Side-chain edits in a minibinder designed against a MarR-family regulator

The target, a MarR-family transcriptional regulator from Micrococcales: MEPRWLSEADQVVWREYLRATLTVREALERELLNEAGLSLNEYEVLVVLSEQPDRRIRMSTLAEELVNSRSRLSHTIGRMEKRGLVDRESCTKDGRGVYCGLTDEGYEVLVAAAPHHVESVRRHIFDRLTPEDIAALGAVLPKLGTSYDGAEGS

The starting binder, 75 residues long: ETKKERARREGHELYDFAERYRRKRGGKTTERDIETAKRALEFFLFRLDVYDDDDAEFLLEDFTTFIAQLLFSRP

The site is mostly helical. On the target, Leu18, Leu22 and Leu33 offer hydrophobic surface among charged residues, including Arg15, Glu16, Arg19, Glu26 and Glu29, while Arg72, His75 and Arg79 form a second patch. The binder meets the site mainly with its second and third helices. All structures and binding outcomes here are computational estimates, and none has been measured. Each mutant is compared with the baseline, the best design up to that point.

The first mutant changes Arg47 to Gln, Tyr51 to Arg and Leu70 to Met, and predicted affinity falls. In the second helix, Gln47 gives up a salt bridge to the target's Glu29. Arg51, in the following loop, forms its own but brings positive charge near the target's Arg79, which may offset the gain. Met70 rests on the target's Leu18 as leucine did. The starting design remains the baseline.

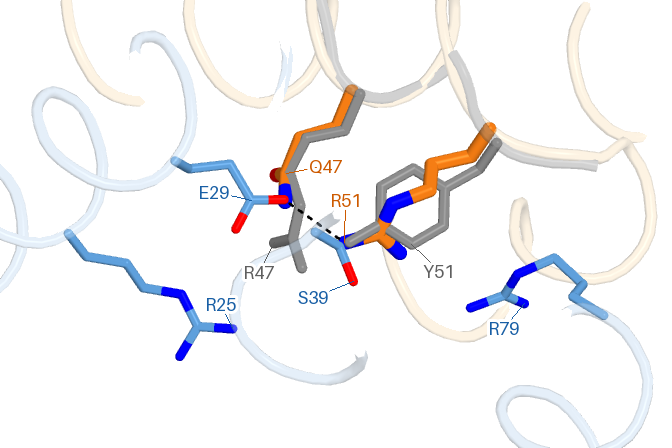
Tyr51 to Arg and Arg47 to Gln, with old side chains in gray, new ones in orange and the target's Arg25, Glu29, Ser39 and Arg79 in blue. These views use one predicted model apiece and draw its polar contacts as dashes; only those that persist from model to model count as bonds in the text.

With Asp55 to Tyr and Pro75 to Ala, predicted affinity is essentially unchanged. In the third helix, Tyr55 trades a salt bridge with the target's Arg79 for packing against Arg72 and His75. At the binder's tail, Ala75 leaves the target's Leu6 and makes a backbone hydrogen bond to Trp14. The exchanges may balance, and neither edit is kept.

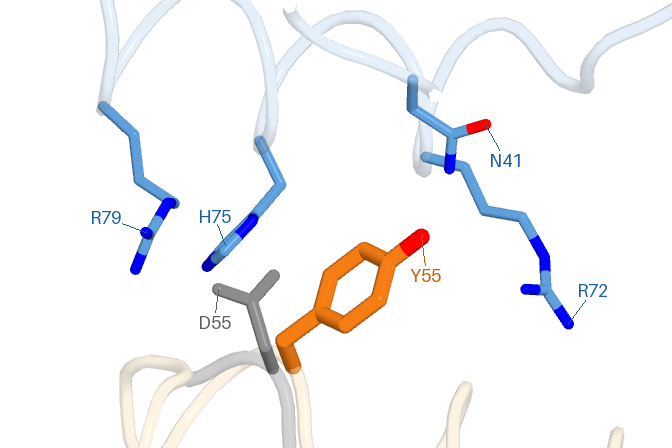
Asp55 to Tyr beside the target's Asn41, Arg72, His75 and Arg79.

Next come Arg39 to Gln and Phe46 to Trp, both in the second helix, and predicted affinity rises. Gln39 removes a positive charge from beside the target's Arg19, keeps the hydrogen bond to Thr23, adds one to Glu26 and packs on Leu22. The larger ring of Trp46 covers the target's Glu29 as well as Arg30 and Leu33. Less repulsion and broader packing could both contribute. This mutant becomes the baseline.

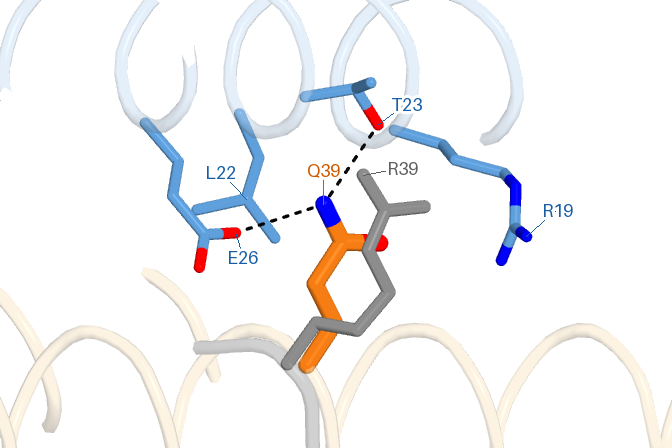
Arg39 to Gln among the target's Arg19, Leu22, Thr23 and Glu26.

Changing Phe43 to Tyr, Asp54 to Gly and Gln69 to Ala increases predicted affinity. Tyr43 still lies across the target's Leu22, Arg25 and Glu26, and its hydroxyl allows a hydrogen bond to Glu29. Position 54 only grazes the target's His75 either way, although the binder's nearby Asp52 now hydrogen-bonds to it. Ala69 stops packing on the target's Trp14 but keeps its backbone bond there and its contact with Leu18. The new hydrogen bonds may outweigh losses that include the salt bridge from the binder's Glu61 to the target's Arg72. All three edits enter the baseline.

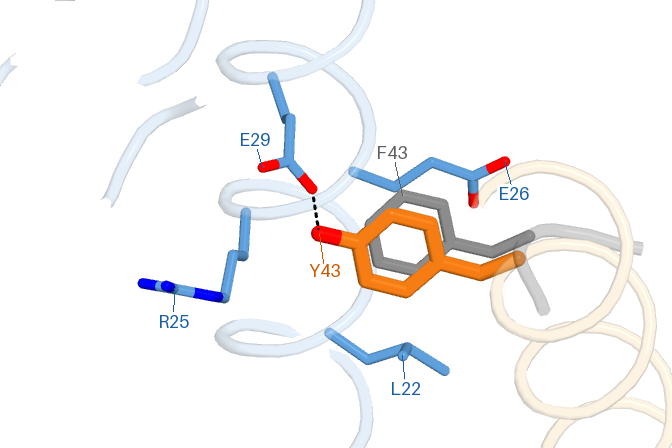
Phe43 to Tyr against the target's Leu22, Arg25, Glu26 and Glu29.

Arg32 to Lys with Arg74 to Leu leaves predicted affinity about level. Lys32 preserves the positive charge and the salt bridge to the target's Glu16. Leu74, in the tail, loosens a contact with the target's Gln11 that seems to matter little. The baseline stays.

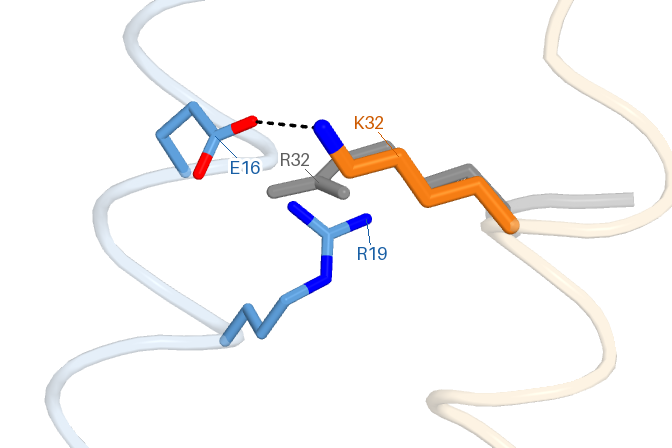
Arg32 to Lys near the target's Glu16 and Arg19.

For Gln39 to Arg, Arg47 to Asn and Phe58 to Ile, predicted affinity falls sharply. The complex cannot be modelled reliably, so the new contacts are unknown. The edits remove the side chains that bridged to the target's Glu29 and packed on Arg72 and His75. The starting design accommodated Arg39, so that reversion seems unlikely to be the whole cause. The mutant is discarded.

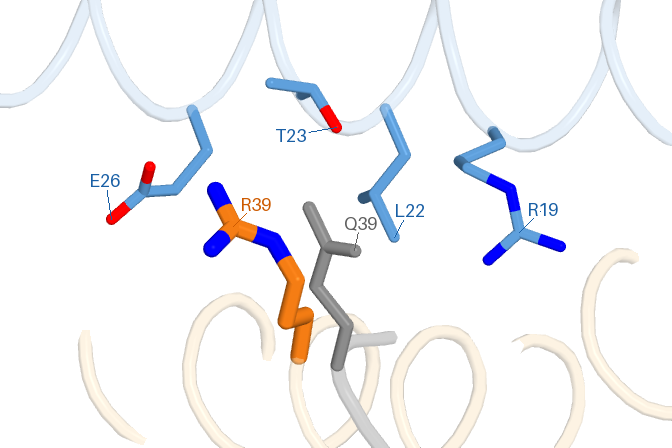
Gln39 to Arg with the target's Arg19, Leu22, Thr23 and Glu26.

Glu35 to Tyr, Trp46 to Glu and Phe58 to Tyr together bring a large decrease in predicted affinity. Glu46 abandons the packing on the target's Glu29, Arg30 and Leu33 and puts negative charge near Glu26, a plausible double penalty. Tyr58 keeps its predecessor's packing and adds a hydrogen bond to the target's Ser71, while position 35 has little contact before or after. None is retained.

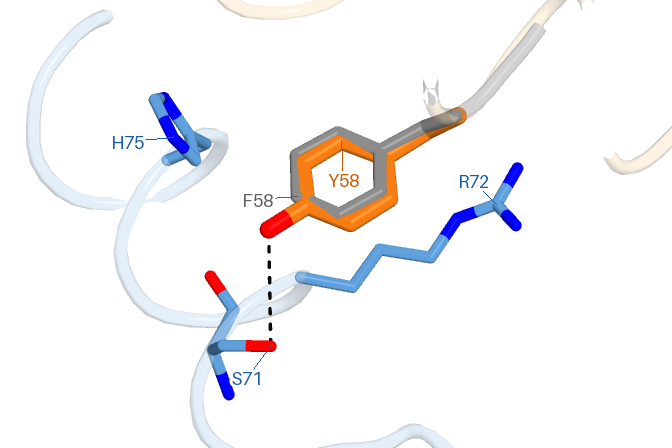
Phe58 to Tyr beside the target's Ser71, Arg72 and His75.

Predicted affinity drops steeply with Ala40 to Val, Tyr51 to Trp and Leu59 to Val. Trp51 touches the target's Leu33 and Ser39 but loses the tyrosine's hydrogen bond to Glu29. Val40 still meets the target's Leu22, though a branched side chain may fit less well there and is less favorable in a helix. Val59 loses only a glancing contact. The baseline is unchanged.

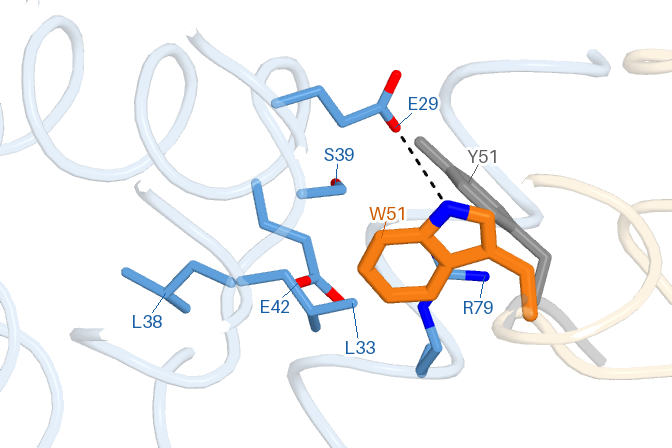
Tyr51 to Trp with the target's Glu29, Leu33, Leu38, Ser39, Glu42 and Arg79.

When Asp52 goes to Phe, Asp62 to Ser and Phe72 to Ile, predicted affinity falls substantially. Phe52 stays against the target's Arg79 but cannot hydrogen-bond to His75, and Ser62 loses the salt bridge to Arg72. The binder's residue 72 was only marginally in contact. Stripping acidic partners from this basic patch is a likely cost, and the edits are dropped.

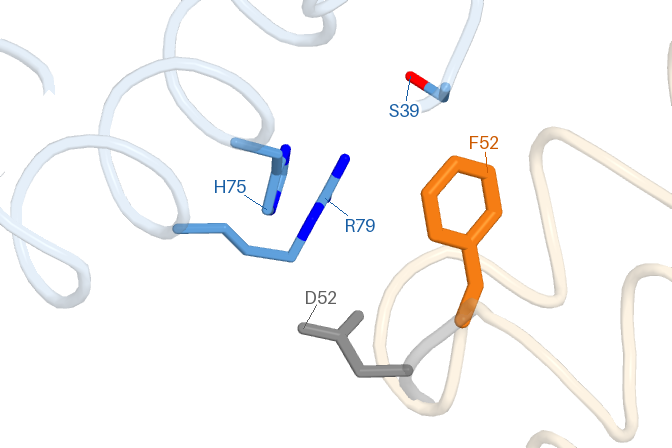
Asp52 to Phe near the target's Ser39, His75 and Arg79.

Tyr43 to Val, Val50 to Tyr and Arg74 to Val lower predicted affinity. Val43 reaches the target's Leu22 and Glu26 but no longer Arg25 or Glu29. Tyr50 and Val74 keep the existing contacts with the target's Leu33 and Gln11, so the reduced reach at 43 is the most visible explanation. The baseline holds.

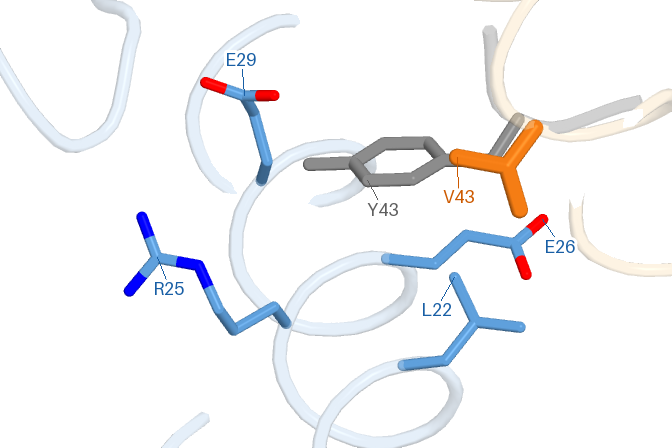
Tyr43 to Val against the target's Leu22, Arg25, Glu26 and Glu29.

Combining Arg32 to Lys, Gly54 to Tyr and Asp62 to Val produces a large fall in predicted affinity. No dependable binding geometry emerges. Lys32 was tolerated earlier, so suspicion rests on the added bulk at 54, near the target's His75, and on removing the acid that paired with Arg72. The mutant is set aside.

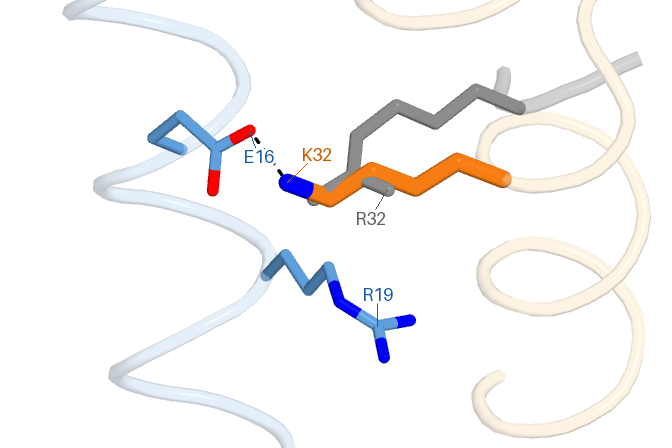
Arg32 to Lys with the target's Glu16 and Arg19.

With Ala40 to Asn, Tyr43 to Trp and Leu59 to Met, predicted affinity decreases greatly. Trp43 extends to the target's Arg30 but loses Arg25 and the hydrogen bond to Glu29. Nearby, the binder's Trp46 comes off the target's Glu29 and Val50 off Leu33, suggesting a disturbed fit. Asn40 sets a polar group against the target's Leu22, and Met59 makes no lasting contact. Nothing is carried forward.

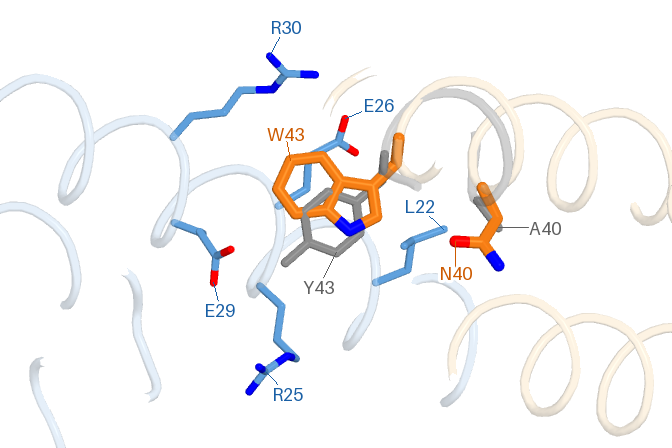
Tyr43 to Trp and Ala40 to Asn beside the target's Leu22, Arg25, Glu26, Glu29 and Arg30.

Thr36 to Glu, Phe58 to Tyr and Phe66 to Leu reduce predicted affinity by a wide margin. Glu36 replaces a hydrogen bond to the target's Arg19 with a salt bridge, and Tyr58 packs much as before, so their contacts do not explain the loss. Leu66 keeps the target's Leu22 but loses Leu18, and the binder's Ala69, Leu70 and Arg74 also shed contacts. That end of the third helix may be less well seated. The baseline remains.

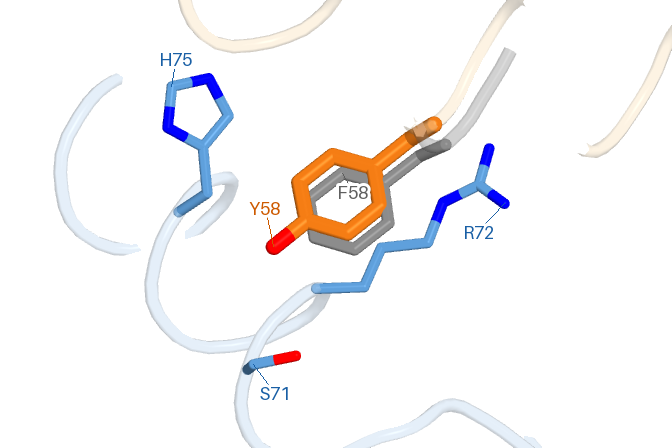
Phe58 to Tyr with the target's Ser71, Arg72 and His75.

Predicted affinity decreases for Tyr43 to Trp, Tyr51 to Gly and Asp55 to Glu. Trp43 loses the target's Leu22 and Arg25, Gly51 has no side chain to offer, and neither hydrogen-bonds to Glu29. Glu55 keeps the salt bridge to the target's Arg79 but only packs on His75, where aspartate made a hydrogen bond. The lost bonds and packing probably add up, and the mutant is not kept.

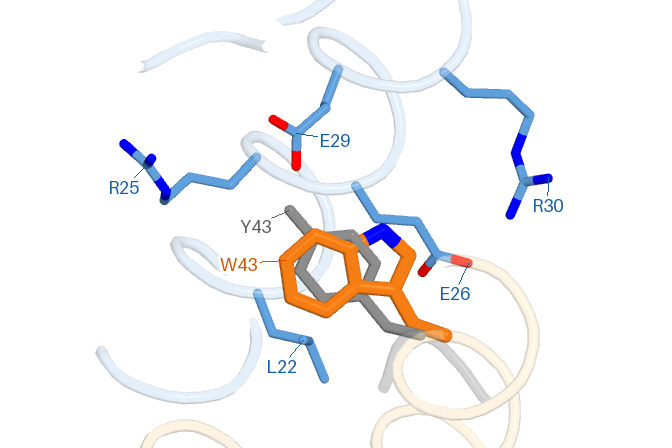
Tyr43 to Trp among the target's Leu22, Arg25, Glu26, Glu29 and Arg30.

After Asp33 to Glu, Arg47 to Leu and Phe66 to Leu, predicted affinity falls a long way. Glu33 preserves the salt bridge to the target's Arg15. Leu47 avoids the like charges of the target's Arg25 and Arg72 but cannot pair with Glu29. Leu66 again loses the target's Leu18, and Ala69 and Leu70 again lose contacts, which supports a seating role for the phenylalanine. The baseline stands.

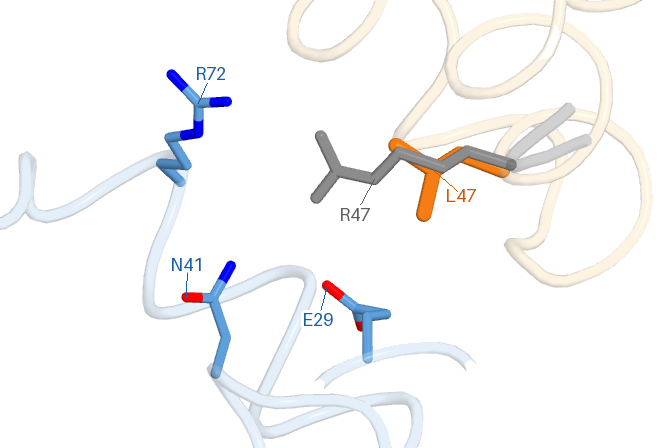
Arg47 to Leu near the target's Glu29, Asn41 and Arg72.

Ala40 to Gly, Tyr43 to Met and Arg74 to Gly give a fall in predicted affinity. Met43 reproduces the tyrosine's packing without its hydrogen bond to the target's Glu29. Gly40 hardly reaches the target's Leu22 and may loosen the helix, while Gly74 only brushes Trp5 and Gln11. The losses at 40 and 43 look the likelier causes, and the edits are rejected.

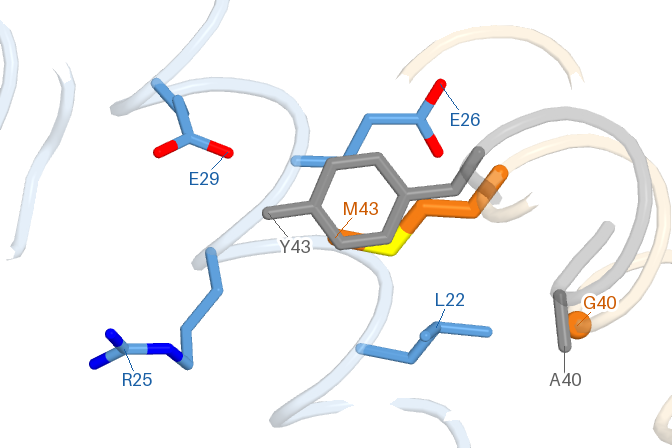
Tyr43 to Met and Ala40 to Gly against the target's Leu22, Arg25, Glu26 and Glu29.

The best design overall is the fourth mutant, carrying Gln39, Tyr43, Trp46, Gly54 and Ala69. Its predicted affinity is far above that of the start, and its interface is modelled with confidence.

Its sequence: ETKKERARREGHELYDFAERYRRKRGGKTTERDIETAKQALEYFLWRLDVYDDGDAEFLLEDFTTFIAALLFSRP

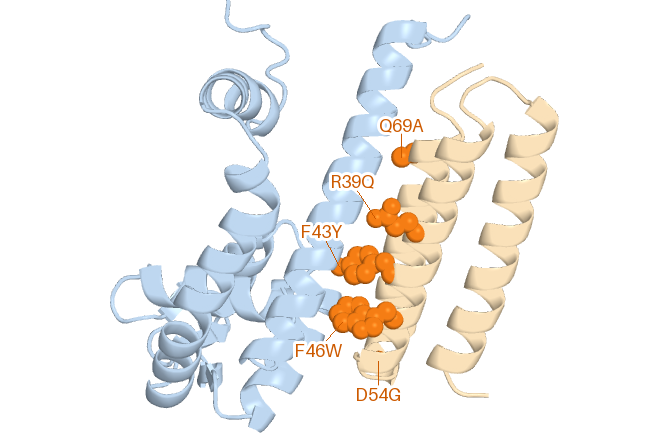
The whole final complex, with the target in pale blue, the binder in pale orange and side chains that differ from the start as orange spheres.

Every mutant combines edits, so preferences at single positions are inferences. Along the second helix, the predictions favor neutral, polar Gln39 by the target's Thr23, small Ala40 against Leu22, and broad Trp46 over Arg30 and Leu33. The target's Glu29 appears central, taking hydrogen bonds from the binder's Tyr43 and Tyr51 and a salt bridge from Arg47. Every mutant that replaces one of those three residues loses predicted affinity.

Elsewhere, the predictions favor Phe66 across the target's Leu18 and Leu22, Phe58 against Arg72 and His75, and the acids Asp52 and Asp62 facing that basic patch. Binder positions 32 and 74, and perhaps 55, look more forgiving. The changes to avoid are positive charge beside the target's Arg19 at position 39, an acid at 46, a smaller side chain at 66, and any trade of the polar bonds to the target's Glu29 for packing alone.